The target is an XRE family transcriptional regulator from Pseudomonadota: MKQMTDGKIAHITPADGNIFADLGVAADEAQQLKQQAEQEAAQLLNLKRQLMNEIAGWIDEHHLKQAEVARRLHISRPRVSDVVNQKTSKFTLDALVLMLARLGKPVTLQVG

Our starting design is a minibinder of 91 residues: PTPEELFAKGMDRWKDKVRKEPEERELYRASIRVLIRVLAEEVKRRAIEEQGKSPEEAERLAREFARVGRRAFEKAQPALMAELAAAEANQ

Let's look at the site. The target offers a hydrophobic patch of Ile19, Phe20 and Leu23, with Asp22 beside it, and a helical surface running from Leu33 past Ala37 to Lys48. The binder lays its second helix across both, while its first helix reaches Ile19 and Asp22. Every structure and binding outcome here is a computed prediction, not a measurement.

We compare each variant with the reference, the best design so far.

## Arg13Ile

We begin in the binder's first helix with Arg13Ile, and predicted binding is about the same. Arginine lies against target Ile19 and forms a salt bridge with Asp22. Isoleucine touches both and adds Leu23, so hydrophobic contact may make up for the lost charge pair. We keep arginine.

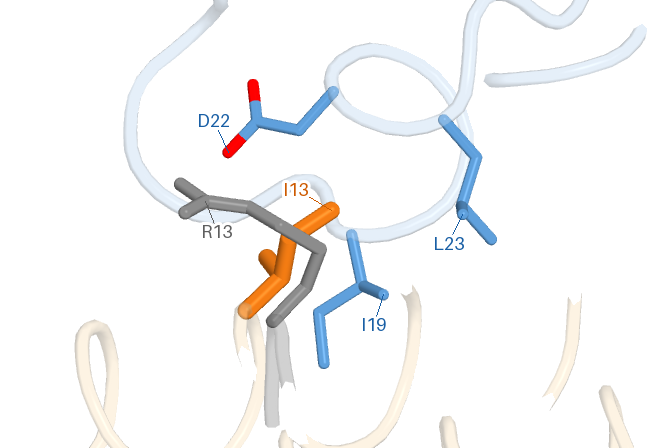
Arg13Ile, with the old side chain in gray, the new one in orange, and target Ile19, Asp22 and Leu23 in blue. Dashes in these pictures mark polar contacts in a single prediction; the discussion ignores those that don't recur across predictions.

## Leu35Ile

Leu35Ile, in the second helix, is predicted to bind far more weakly. Leucine rests on target Phe20 and Leu23. Isoleucine branches closer to the backbone, but the variant cannot be placed reliably on the target, so we have no new contacts to explain the loss. Leucine stays.

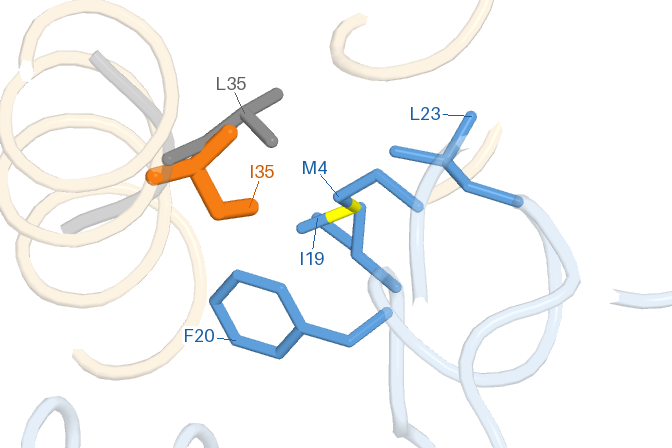
Leu35Ile, overlaid on the reference pose, near target Ile19, Phe20 and Leu23.

## Ala30His

With Ala30His, on the same helix, predicted affinity falls sharply. Alanine sits against target Ala37 and Ala41, where small side chains let helices approach closely. The variant has no dependable bound structure, though a reasonable guess is that the ring lacks room. We retain alanine.

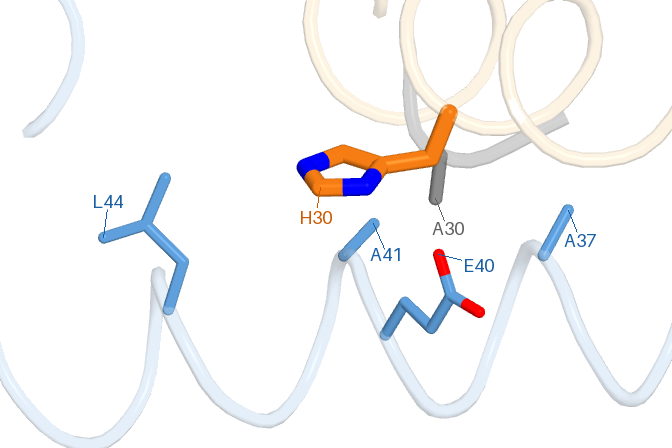
Ala30His beside target Ala37, Glu40, Ala41 and Leu44.

## Lys9Arg

Back in the first helix, Lys9Arg leaves predicted affinity essentially level. Both side chains are long and positive, and both only graze target Leu23. The starting design is still our reference.

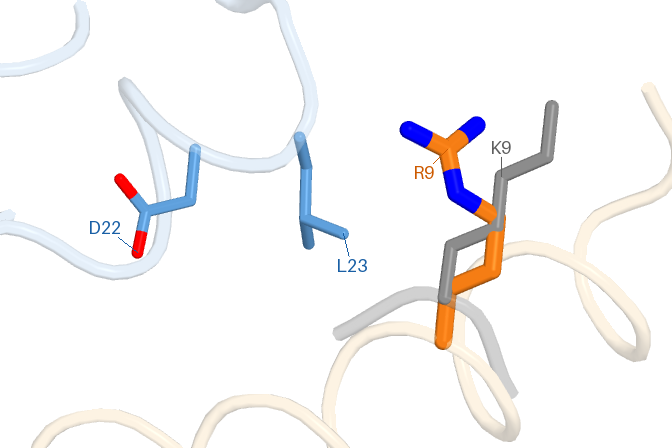
Lys9Arg with target Asp22 and Leu23.

## Ser31Gln

Ser31Gln, in the second helix, comes out ahead in the prediction. Serine contacts only target Phe20. Glutamine keeps that contact, extends to Ile19 and Ala37, and hydrogen bonds to the backbone of Gly17 and Ile19. Nearby, binder Ile32 picks up target Ile19, while binder Leu27 leaves target Ala37.

The likely lesson is reach: a longer side chain can fill space while its amide satisfies backbone polar groups. This variant becomes the reference.

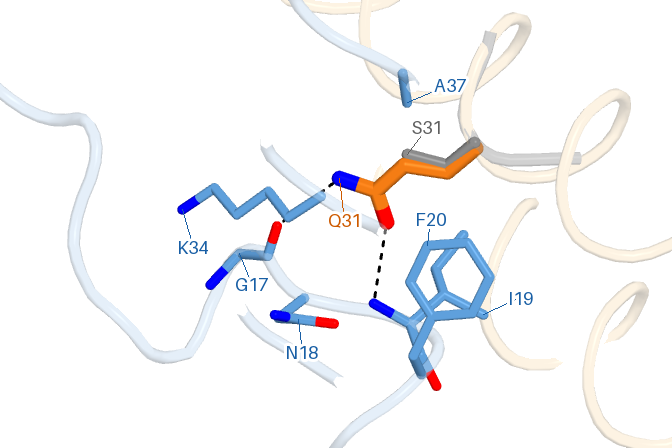
Ser31Gln among target Gly17, Ile19, Phe20 and Ala37.

## Glu24Lys

Glu24Lys reverses a charge in the loop before the second helix, and predicted binding hardly moves. Neither residue holds a contact with the target, which probably explains the indifference. Elsewhere, binder Leu6 meets target Met4, and binder Val38 trades target Leu33 for Met1. We set the change aside.

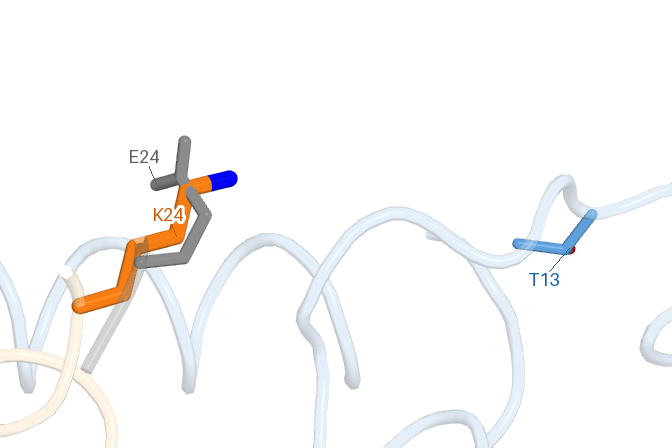
Glu24Lys shown with target Thr13.

## Lys9Met

Lys9Met roughly ties with the reference in the prediction. By now, this first-helix lysine rests against target Leu23, and methionine does likewise. With arginine also neutral earlier, the charge here seems to matter little. Lysine remains.

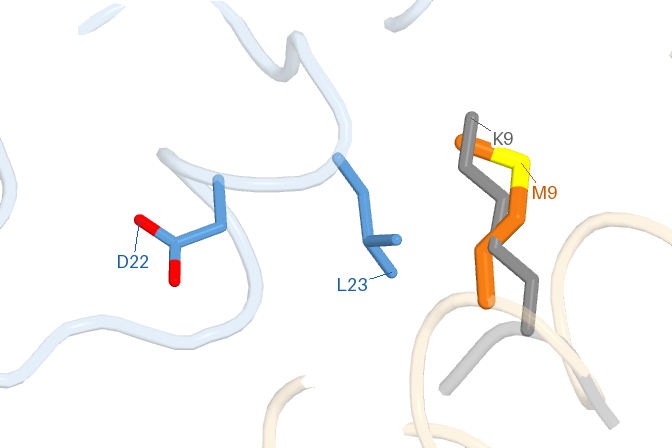
Lys9Met next to target Asp22 and Leu23.

## Gly10Ile

One residue along, Gly10Ile makes predicted binding much weaker. Glycine only brushes target Ile19 and Leu23. Isoleucine settles against Leu23, but binder Arg13 loses both its contact with target Ile19 and its salt bridge to Asp22, and binder Val38 comes off target Leu33. The added bulk appears to buy one contact by displacing others, so we keep glycine.

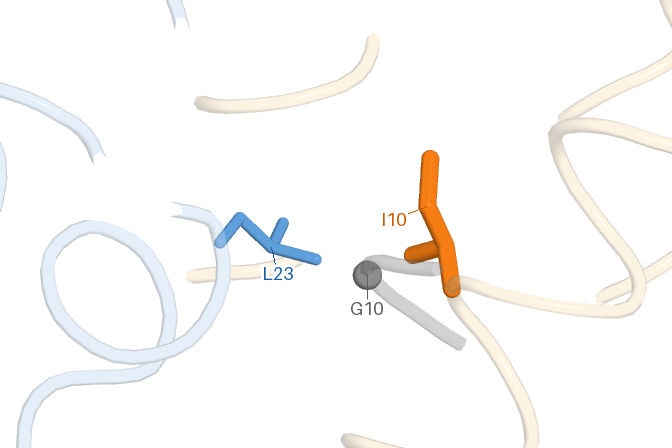
Gly10Ile near target Leu23, with the reference binder overlaid on the variant's pose.

## Glu88Trp

In the third helix, Glu88Trp has no clear effect on predicted affinity. The glutamate pairs with target Lys90 in the starting design, but has no stable partner in the current reference. Tryptophan finds none either, so its large surface presumably goes unused. The reference stands.

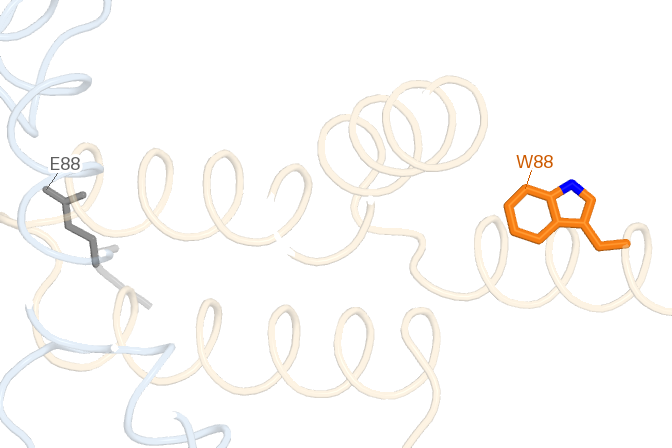
Glu88Trp, with the reference binder overlaid on the variant's pose and no target residue near enough to draw.

## Gln31Tyr

We return to the second helix with Gln31Tyr, which comes out behind in the prediction. Tyrosine makes broad contact, with target Asn18, Ile19, Phe20, Lys34 and Ala37, but glutamine's backbone hydrogen bonds are gone. Binder Tyr28 also loses target Gly17 and Ile19, and binder Lys17 loses its salt bridge to Asp22.

New contacts with target Glu40 and Ala41 apparently cannot compensate. Taken with serine, this suggests that well-placed hydrogen bonds count for more here than size. Glutamine stays.

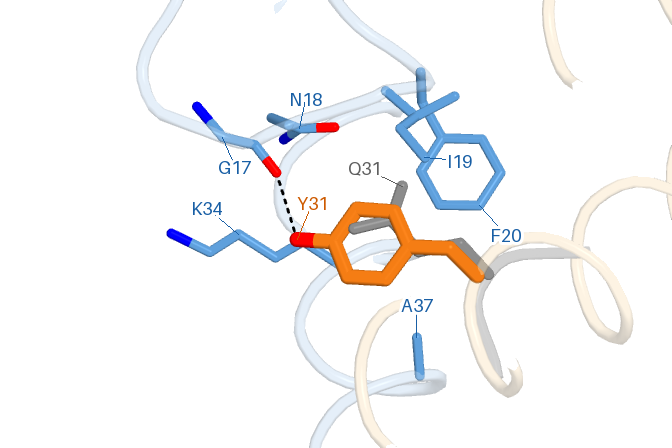
Gln31Tyr among target Gly17, Asn18, Ile19, Phe20, Lys34 and Ala37.

## Leu35Phe

Predicted affinity falls steeply with Leu35Phe. The ring touches target Phe20 and Leu23, just as leucine does, yet binder Lys9 loses Leu23 and binder Glu26 loses its salt bridge to target Lys48. Accommodating the ring may shift the binder as a whole. We stay with leucine.

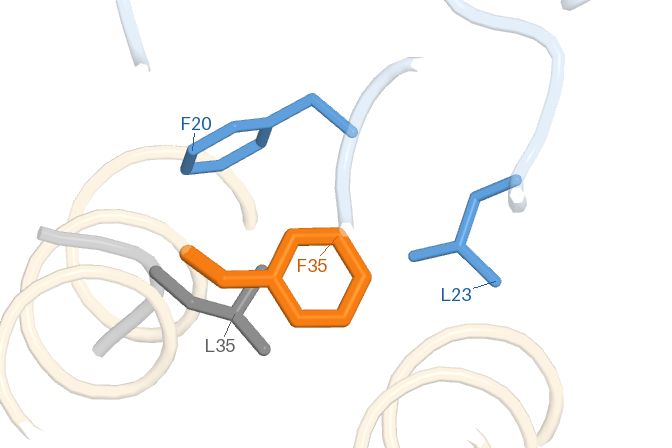
Leu35Phe against target Phe20 and Leu23.

## Glu21Asp

Glu21Asp shortens a loop side chain and is predicted to bind about as tightly as the reference. Glutamate skims target Ile12 and Pro14, while aspartate has no lasting contact, so there seems little to lose. Binder Glu88 gains a salt bridge with target Lys90, and binder Val38 leaves target Leu33. We don't carry this forward.

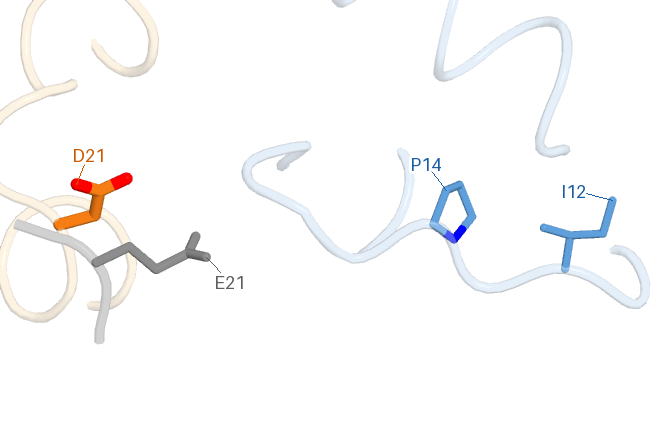
Glu21Asp with target Ile12 and Pro14.

## Arg29Asp

Arg29Asp reverses a charge on the second helix, and predicted binding is much stronger. Neither residue makes a persistent target contact, so direct interactions don't explain it. The gains lie nearby: binder Pro22 forms a backbone hydrogen bond to target Ser89, and binder Glu26 now lies against target Thr88 and hydrogen bonds to it.

Why might that happen? In the starting design, Arg29 is close to target Lys48, another positive charge. Easing that repulsion may let this end of the helix settle closer. Our new reference carries both Gln31 and Asp29.

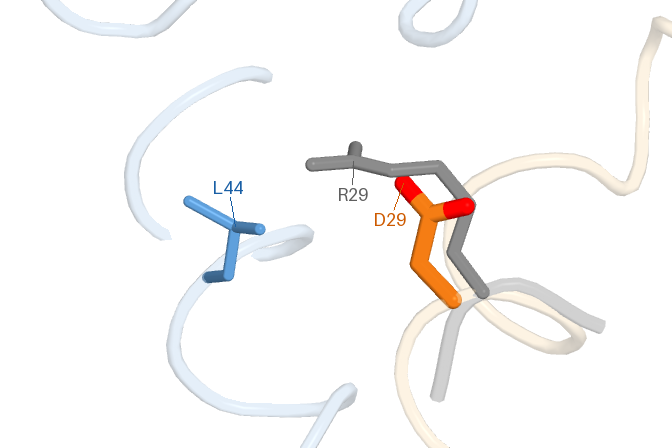
Arg29Asp shown with target Leu44.

## Lys17Phe

With Lys17Phe, in the first helix, predicted affinity holds steady. Lysine touches target Ile19 and pairs with Asp22. Phenylalanine gives up the salt bridge and lies across target Gly17, Ile19 and Asp22, while binder Tyr28 loses Ile19. It looks like an even trade, and lysine stays.

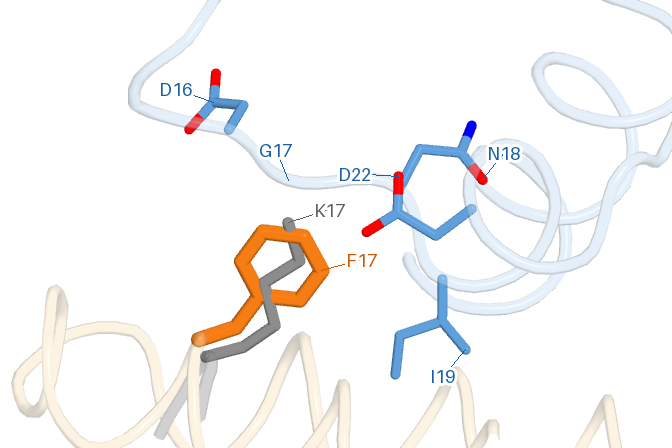
Lys17Phe beside target Gly17, Ile19 and Asp22.

## Leu35Val

Leu35Val comes out about even in the prediction. Valine still reaches target Phe20 and Leu23, with a few contacts gained and lost elsewhere. Notice that it branches near the backbone as isoleucine does, so branching alone cannot explain the earlier loss. Its smaller size may help, or the reference, now with Gln31 and Asp29, may be more forgiving. We keep leucine.

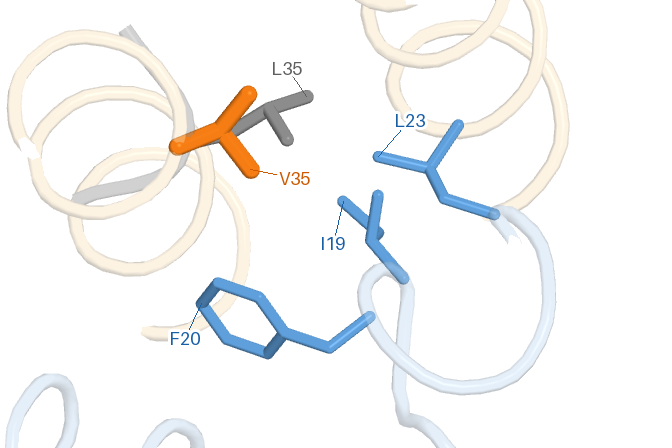
Leu35Val facing target Ile19, Phe20 and Leu23.

## Tyr28Leu

Tyr28Leu, also in the second helix, is predicted to bind more weakly. Both residues contact target Gly17 and Ile19, although binder Arg13 loses Ile19 in the variant. The contacts explain this only partly; perhaps a flat ring covers this stretch of target better. Tyrosine remains.

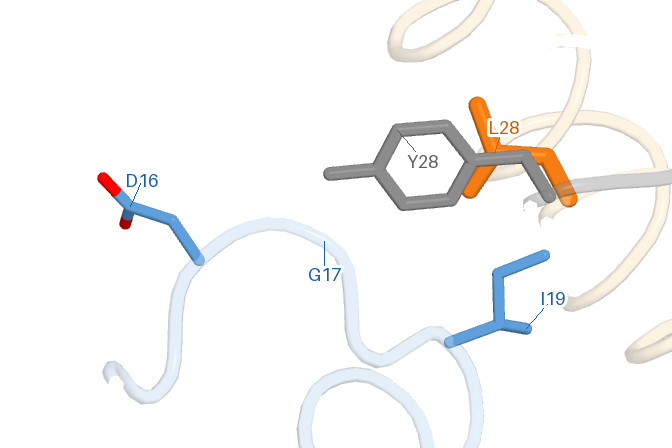
Tyr28Leu near target Asp16, Gly17 and Ile19.

## Glu26Tyr

Near the start of the second helix, Glu26Tyr falls far behind in the prediction. Glutamate touches target Leu45, forms a salt bridge with Lys48, and hydrogen bonds to Thr88 and the backbone of Ser89. Tyrosine keeps only Leu45. In the third helix, binder Met81 also loses target Thr92, and binder Glu88 loses salt bridges to Arg79 and Lys90. The carboxylate seems to anchor this whole side of the interface, and we keep it.

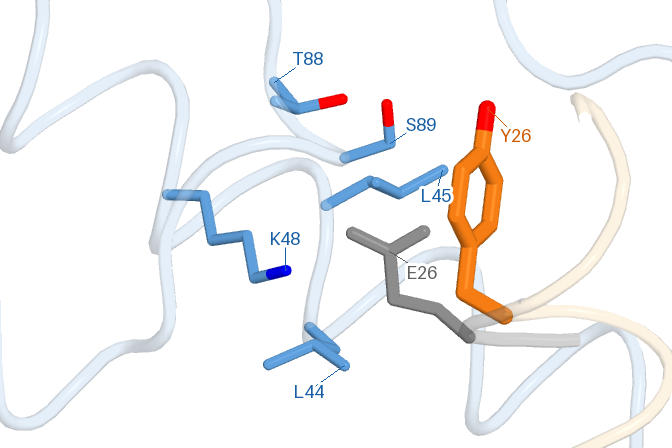
Glu26Tyr among target Leu45, Lys48, Thr88 and Ser89.

## What this target wants

The best design combines Ser31Gln and Arg29Asp, and is predicted to bind far more tightly than the start: PTPEELFAKGMDRWKDKVRKEPEERELYDAQIRVLIRVLAEEVKRRAIEEQGKSPEEAERLAREFARVGRRAFEKAQPALMAELAAAEANQ

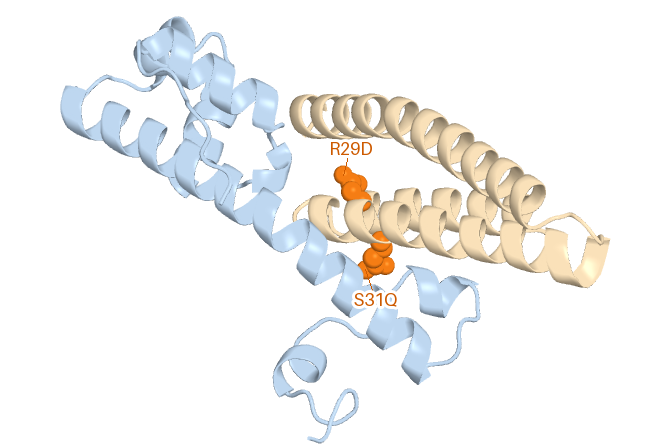
The final complex, with the target in pale blue, the binder in pale orange, and binder Asp29 and Gln31 as orange spheres.

The predictions favor a second helix held by two polar anchors. Binder Gln31 reaches the target backbone at Gly17 and Ile19, and binder Glu26 engages target Lys48, Thr88 and Ser89. Along that helix, they prefer aspartate to arginine at 29, tyrosine to leucine at 28, and a small alanine to histidine at 30. At 35, leucine suits target Phe20 and Leu23, and valine is tolerated in the best design.

On the first helix, the predictions favor leaving glycine at 10, while either 13 or 17 can exchange a salt bridge for hydrophobic contact. The changes tried at binder positions 9, 21, 24 and 88 make little difference.

What they disfavor is extra bulk at 10 and 30, isoleucine or phenylalanine at 35, and tyrosine in place of either polar anchor, even when it touches more of the target.